User: What chemical problem does this site pose for a binder?

Advisor: It mixes greasy side chains, exposed loop backbone and acidic residues, so a binder must cover nonpolar surface without stranding polar groups away from water. The target is a RelE/ParE family toxin from a type II toxin-antitoxin system of the Parcubacteria group, possibly just one domain. Every structure and binding verdict here comes from computation rather than experiment.

User: The target sequence is: MNIIRTDDFESSFLKLPLEIQRLYSTQAKRFRENWRDPRLHIKKVRGLAHVFSFRITRRYRVLFYFQNAETAIFFDVDHRKDVYE

The starting 92-residue helical minibinder is: EERRLLRAFLSFISALLAQLPDLIDLLENGASEEDLIRFREGFRASSASILDAKKHASDDDDFRFYFRIFIKIKNHFDRLFDRALRRFRERQ

Modelled complex:
Amino acid sequence: MNIIRTDDFESSFLKLPLEIQRLYSTQAKRFRENWRDPRLHIKKVRGLAHVFSFRITRRYRVLFYFQNAETAIFFDVDHRKDVYE
Amino acid sequence: EERRLLRAFLSFISALLAQLPDLIDLLENGASEEDLIRFREGFRASSASILDAKKHASDDDDFRFYFRIFIKIKNHFDRLFDRALRRFRERQ
């Protein structure tokens, strides 16, 4: 699976704690090898066709959609506030 | 009203993403420059309608989350269009 990271993803990524940036690398490797890897905890975003997320940690998720069968577009990464409320 | 606005917003995003295979084919397989410009103008007009509707939306967490998704997807499409148009100009 090829990964394209948007400029908005890059901006959000640089704001992450360095520990989370490092853990992202582990999860991104898993995604490249097999995007269906159960350790990614992939979920479809409720109410949106074709938008998915995977976990870096319990608190941080990457949002993505598929450009085609071979390429995914990572467009956001952020702290998951909805866990609290 | 808020739920109606949210459903319309989600419907727009879903419709936009459903067009991705055709749009990517257009961008990769040599659409005319005129076709790319026309696609970009239509996409921007539809996006402007959503941005205008957002002015009337409440400030709840669900709407903020989906609006963030919409903006980031829109920004990426804008860049794809710009890149494709630059490639046409480079071929000239």

The first trial changes binder Leu10 to Val and Ile24 to Gln. Leu10 rests on target Gly47 and Leu48, and Ile24 on target Gln67. Gain, loss or no change?

Advisor: A predicted gain, so this becomes the parent sequence. Val10 keeps only Gly47, while binder Ser14 and Leu17 take up Leu48. Gln24 still meets Gln67, perhaps suiting that polar neighbor better, though neither change is tested alone.

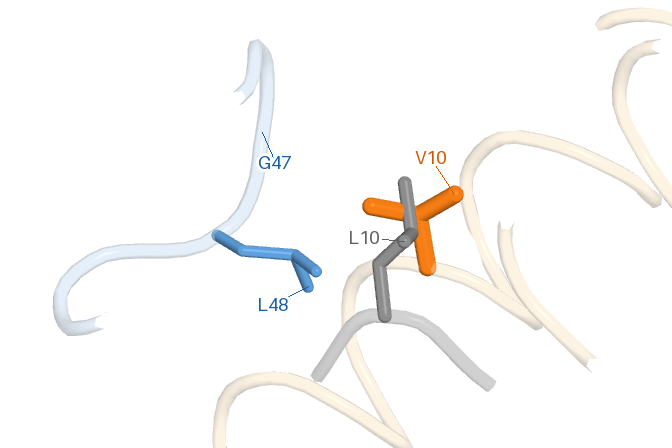
Binder Leu10 to Val beside target Gly47 and Leu48, with the old side chain gray, the new one orange and target residues blue. Dashes in these pictures mark polar contacts in a single prediction; only those that persist from model to model count as bonds in the text.

User: Next come binder Glu2 to Gln, Val10 to Gln, Leu17 to Val and Lys72 to Arg. Glu2 has no steady partner, Val10 touches target Gly47, Leu17 target Leu48, and Lys72 target Asp8, Ser12 and Asp76. Does this weaken binding?

Advisor: No, it is predicted to strengthen it, and all four carry forward. Gln10 reaches Leu48, and Val17 sits against target His50, Val51 and Tyr65. Arg72 keeps lysine's partners and adds backbone hydrogen bonds to target Asp8 and Phe75. Either helix could supply the gain.

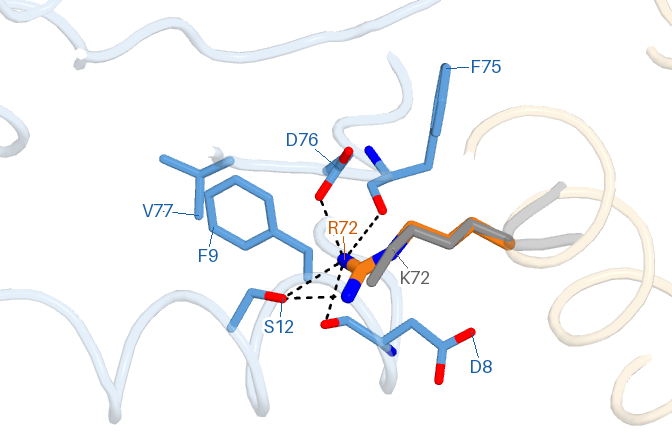
Binder Lys72 to Arg among target Asp8, Ser12, Phe75 and Asp76.

User: Binder Pro21 lies against target Gln67, hydrogen-bonding through its backbone. How does Pro21 to Ile stack up against the parent sequence?

Advisor: Ahead of it in predicted binding, and it is kept. Ile21 retains that bond and adds contact with target His50 and Tyr65. It probably helps by covering those rings, and removing proline may steady the helix.

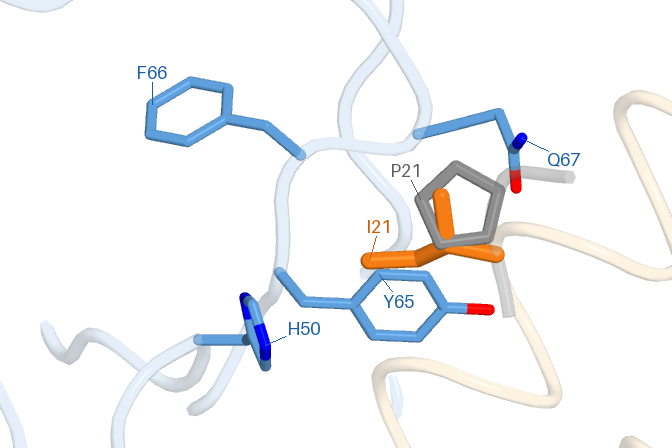
Binder Pro21 to Ile near target His50, Tyr65 and Gln67.

User: Take binder Ala18 to Val, Leu20 to Arg, Ile21 to Met and Arg68 to His. The first three cover target His50 and Tyr65 between them, while Arg68 binds target Ser12, Asp76 and Asp78. Should I expect binding to stay intact, or change?

Advisor: Expect a change for the worse. His68 reaches only Asp76 and forms no salt bridge, Met21 loses Tyr65, and Arg20 brings charge against that ring. Any of these could contribute.

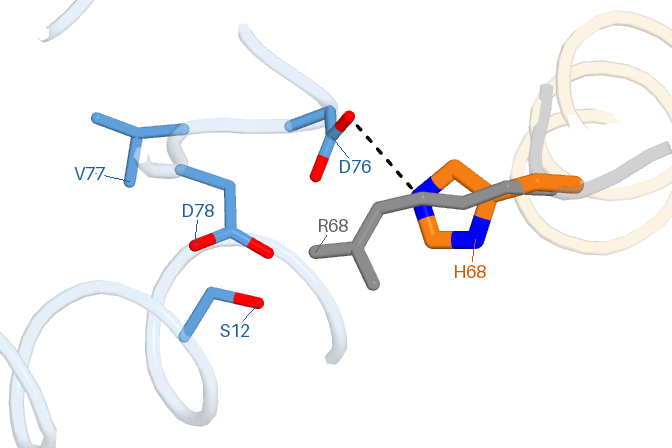
Binder Arg68 to His near target Ser12, Asp76 and Asp78.

User: What about binder Glu28 to Ala, Arg72 to Trp and Arg79 to Lys? Glu28 grazes target Asn68, Arg72 bonds with target Asp8, Ser12, Phe75 and Asp76, and Arg79 pairs with target Asp7 and Asp8. Gain, loss or no change?

Advisor: A large predicted loss. Trp72 lies against target Thr6, Asp8, Tyr65 and Phe75 without arginine's polar bonds, and Ala28 and Lys79 hold no steady contact. The bulky ring may fit poorly, but it is not isolated.

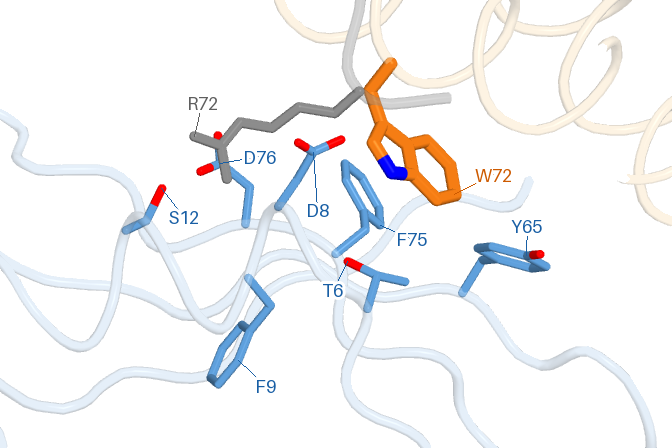
Binder Arg72 to Trp among target Thr6, Asp8, Tyr65, Phe75 and Asp76.

User: Now binder Ile21 to Gln, Gln24 to Ser and Phe65 to Tyr. Ile21 touches target His50, Tyr65 and Gln67, Gln24 target Gln67, and Phe65 target Val45 and Leu63. Do these weaken binding?

Advisor: No, predicted binding looks unaffected, and the parent sequence stays. Gln21 gives up His50 but bonds to the backbone of target Phe66, while the new tyrosine keeps phenylalanine's partners and bonds to target Arg80. The trades may cancel.

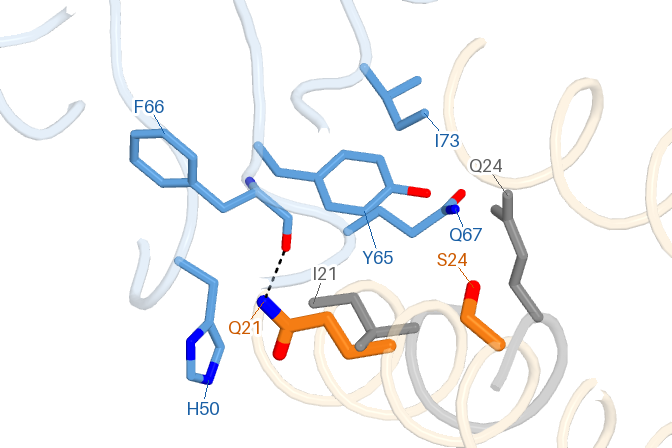
Binder Ile21 to Gln and Gln24 to Ser near target His50, Tyr65, Phe66 and Gln67.

User: Binder Arg72 has its salt bridge to target Asp76 and its bonds to target Asp8, Ser12 and Phe75. How does Arg72 to His alone compare?

Advisor: Roughly level in the prediction, so arginine stays. His72 hydrogen-bonds to both aspartates and still lies against Phe75. The salt bridge appears dispensable when those partners remain covered.

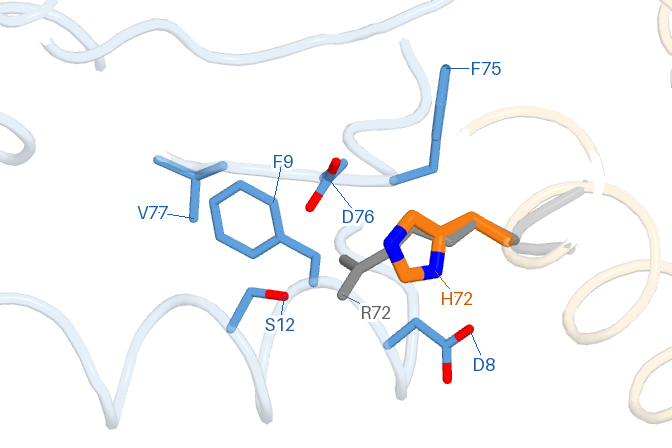
Binder Arg72 to His among target Asp8, Ser12, Phe75 and Asp76.

User: Consider binder Gln10 to Trp, Ile21 to Tyr, Tyr66 to Ala and His76 to Leu. Gln10 and Tyr66 each bond to target Arg46's backbone and touch target Leu48. Ile21 covers target His50 and Tyr65, and His76 meets target Thr6. Should I expect binding to hold, or shift?

Advisor: The prediction shifts for the worse. Trp10 and Tyr21 still make contact and Leu76 moves to target Tyr65 and Ile73, but Ala66 touches nothing steadily. Both bonds to Arg46 vanish, plausibly loosening the grip on that loop.

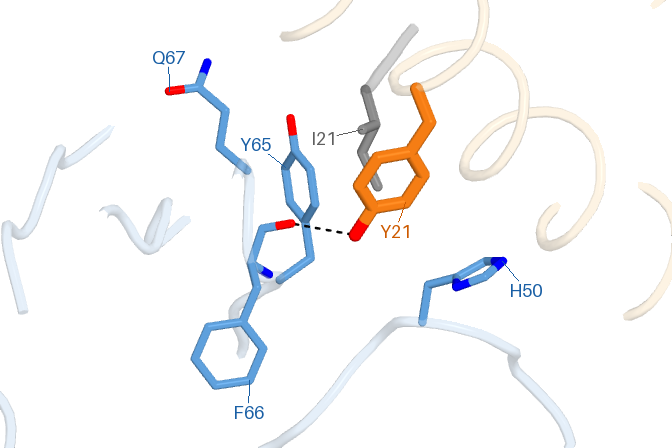
Binder Ile21 to Tyr near target His50, Tyr65 and Phe66.

User: Binder Leu6 has no steady partner, and Val17 touches target His50 and Tyr65. Gain, loss or no change from Leu6 to Val with Val17 to Ile?

Advisor: A predicted loss. Ile17 keeps the same partners and Val6 has none, so the contacts do not explain it.

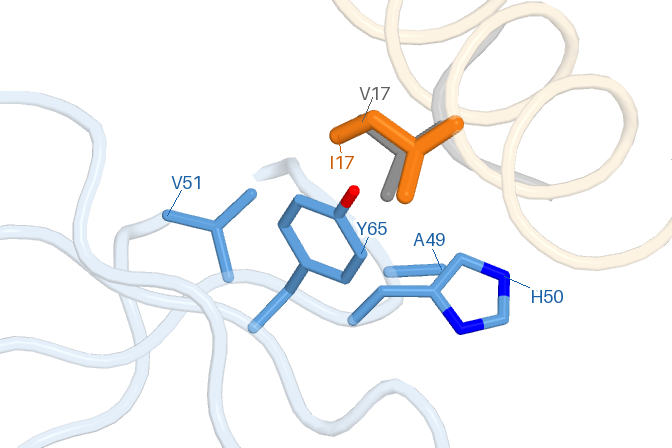
Binder Val17 to Ile beside target His50, Val51 and Tyr65.

User: Next are binder Gln10 to Tyr, Arg68 to Lys and Arg72 to Met. Gln10 holds the target's Arg46 to Leu48 loop, and both arginines bond to target Ser12 and Asp76, with Arg68 also reaching Asp78. Does binding weaken?

Advisor: No, it looks unaffected in the model, and nothing is kept. Tyr10 bonds to Arg46, and Lys68 preserves both salt bridges. Met72 covers target Asp8, Phe75 and Asp76 without polar bonds, suggesting that fit matters more than charge there.

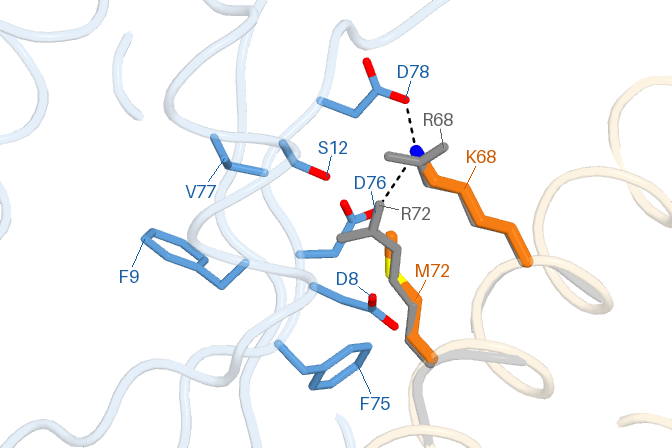
Binder Arg72 to Met and Arg68 to Lys near target Asp8, Phe75, Asp76 and Asp78.

User: Another trial makes binder Ser14 to Asn, Phe65 to Trp, Ile69 to Asp and Arg79 to Ile. On the target, Ser14 bonds to Ala49's backbone, Phe65 and Ile69 together cover Val45, Leu48, Leu63 and Phe75, and Arg79 pairs with Asp7 and Asp8. How does it stack up?

Advisor: Behind the parent sequence in predicted binding. Asp69 loses both leucines and puts negative charge near target Asp76, while Trp65 moves to target Asp78, Arg80 and Tyr84. Uncovering the greasy patch probably hurts, and Ile79 also forfeits the salt bridges.

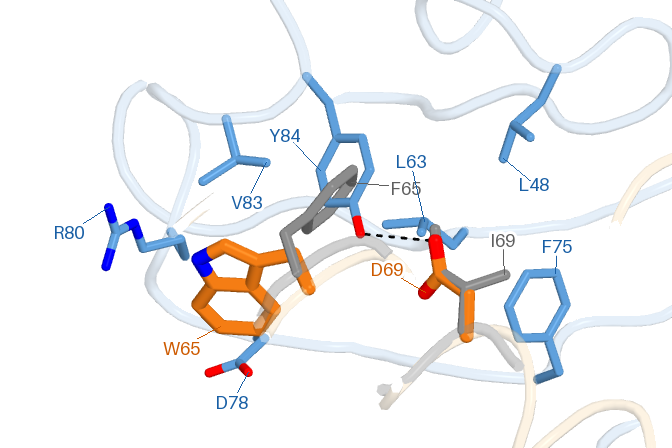
Binder Ile69 to Asp and Phe65 to Trp near target Leu48, Leu63, Phe75 and Tyr84.

User: Binder Ile13 rests on target Leu48. Should I expect Ile13 to Tyr to leave binding intact, or change it?

Advisor: Expect a change, much for the worse. Tyr13 still touches Leu48, and binder Arg68 loses its bond to target Ser12. That hardly explains so large a drop, but the ring may be too bulky here.

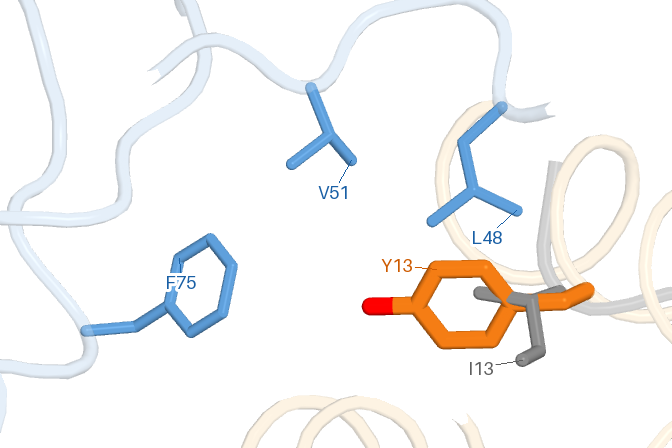
Binder Ile13 to Tyr near target Leu48, Val51 and Phe75.

User: Binder Arg4 has no steady target contact. Gain, loss or no change from Arg4 to Glu?

Advisor: No predicted change, so Arg4 stays. Glu4 has no partner either, and is probably too distant for the charge reversal to matter.

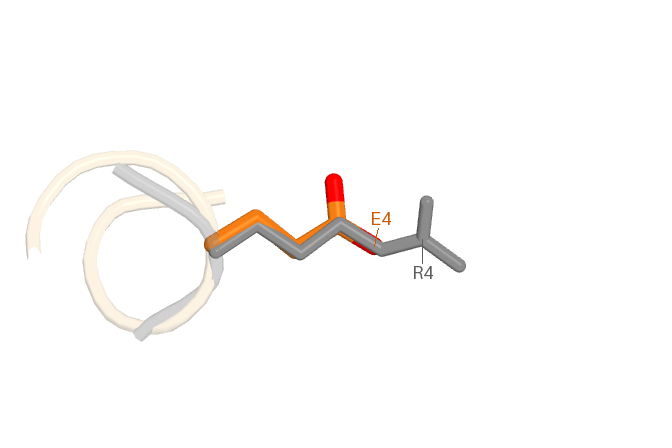
Binder Arg4 to Glu, with no target residue close enough to draw.

User: Take binder Gln10 to Glu, Ser14 to Val and Arg68 to Met. The first two bond to the backbone at target Arg46 and Ala49, and Arg68 pairs with target Asp76 and Asp78. Does this weaken binding?

Advisor: Yes, by prediction it does. Glu10 and Val14 touch the loop without those bonds, and Met68 merely rests on Asp76. Both uncharged replacements at 68 accompany losses while lysine does not, which points toward charge without isolating it.

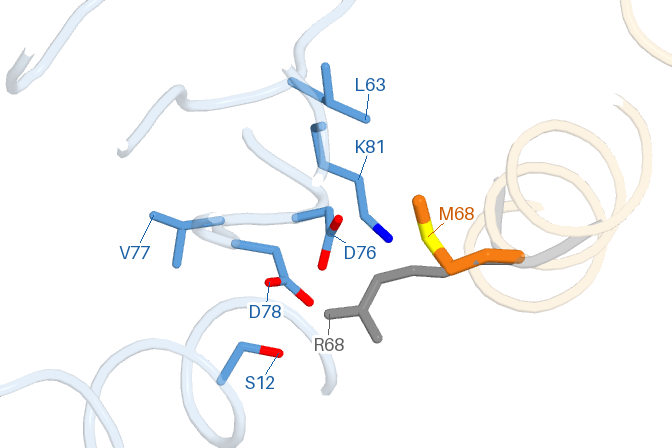
Binder Arg68 to Met near target Ser12, Asp76 and Asp78.

User: Now binder Leu20 to Ala, Asp62 to Ala, Ile73 to Ala and Arg79 to Lys. Leu20 and Ile73 share target Tyr65, Ile73 also touches target Phe75, Asp62 pairs with target Arg46, and Arg79 with target Asp7 and Asp8. How does this compare?

Advisor: Behind in the prediction. Ala20 only brushes Tyr65, Ala73 loses both rings, Ala62 cannot pair with Arg46, and Lys79 keeps only Asp7. Lost nonpolar cover is a likely cost.

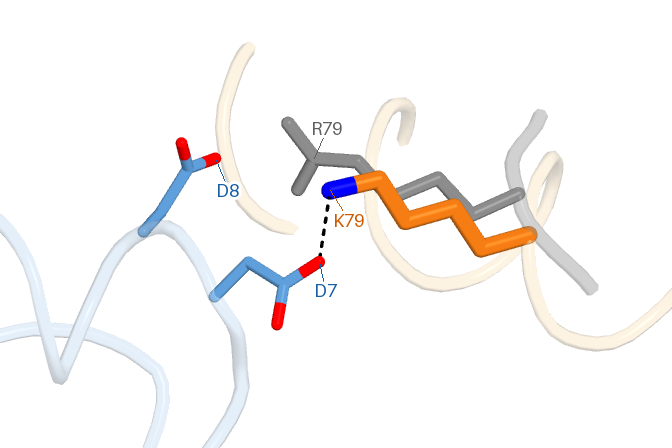
Binder Arg79 to Lys near target Asp7 and Asp8.

User: What of binder Val17 to Leu, Asp61 to His, Asp62 to Gln and Arg79 to His? On the target, Val17 meets His50 and Tyr65, Asp61 grazes Asp82, Asp62 pairs with Arg46, and Arg79 with Asp7 and Asp8. Should I expect binding to hold, or change?

Advisor: Expect it to hold, with the parent sequence unchanged. Leu17 keeps valine's partners, and His61 touches target Glu85. The salt bridges from 62 and 79 disappear, so they seem optional, unless other shifts compensate.

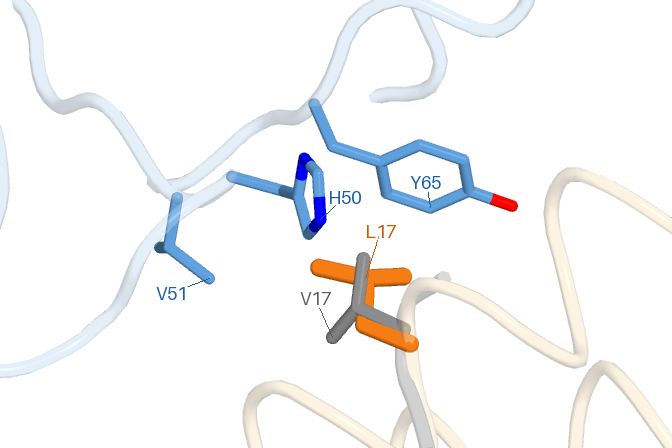
Binder Val17 to Leu beside target His50, Val51 and Tyr65.

User: Binder Glu28 only skims target Asn68. Gain, loss or no change from Glu28 to Ile?

Advisor: No predicted change, and glutamate stays. Ile28 makes no steady contact, so this edge position seems to contribute little.

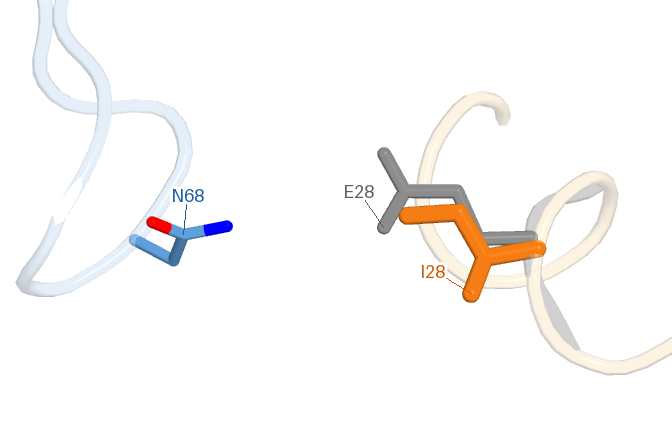
Binder Glu28 to Ile near target Asn68.

User: Consider binder Phe39 to Val, His76 to Tyr and Arg79 to Lys. Phe39 has no steady target partner, His76 touches target Thr6, and Arg79 pairs with target Asp7 and Asp8. Do these weaken binding?

Advisor: No, they are predicted to strengthen it, and all three are kept. Tyr76 spans Thr6 and target Ile73, Lys79 holds Asp7, and binder Gln24 gains a bond to target Tyr65. The larger ring may help, but Val39, though away from the target, could act through the fold.

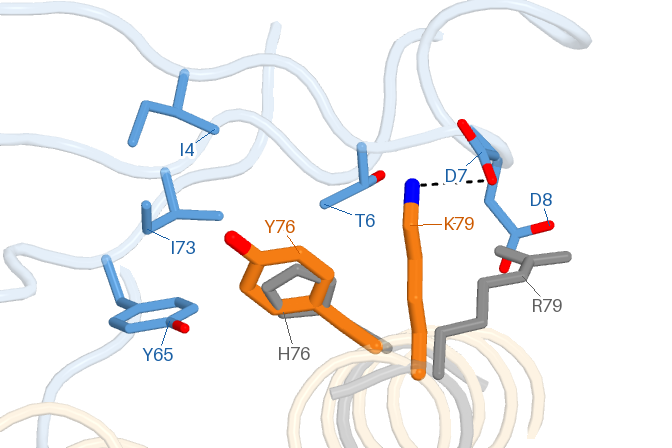
Binder His76 to Tyr and Arg79 to Lys near target Thr6, Asp7, Asp8 and Ile73.

User: Which design comes out best overall?

Advisor: That one, with a confidently modelled interface and predicted binding far ahead of the start. Its sequence is: EQRRLLRAFQSFISALVAQLIDLQDLLENGASEEDLIRVREGFRASSASILDAKKHASDDDDFRFYFRIFIRIKNYFDKLFDRALRRFRERQ

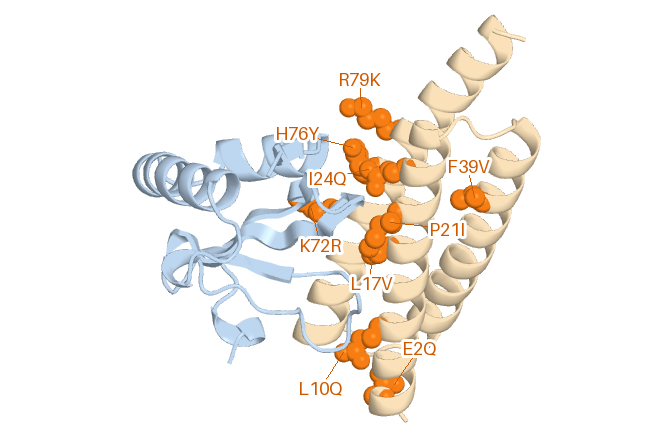
The whole final complex, with the target pale blue, the binder pale orange and side chains that differ from the start as orange spheres.

User: So what does this target want from a binder?

Advisor: The predictions favor a nonpolar center built from the first and third helices. Binder Ile13, Phe65 and Ile69 cover the patch around target Leu48 and Leu63, while binder Val17, Leu20, Ile21 and Ile73 surround target Tyr65. The clearest single lessons are isoleucine over tyrosine at 13 and over proline at 21.

Around that center, they favor hydrogen-bond donors such as binder Ser14 and Tyr66 for the target's loop backbone, and arginine or lysine at binder 68 for target Asp76 and Asp78. Binder 72 accepts arginine, histidine or methionine, and tyrosine at 76 belongs to the best combination. Binder 4, 28 and 79 look forgiving.

They disfavor a bulky ring at binder 13 and, less certainly because those changes come in groups, tryptophan at 72, an acid at 69, an uncharged residue at 68, and alanine at 20, 66 or 73.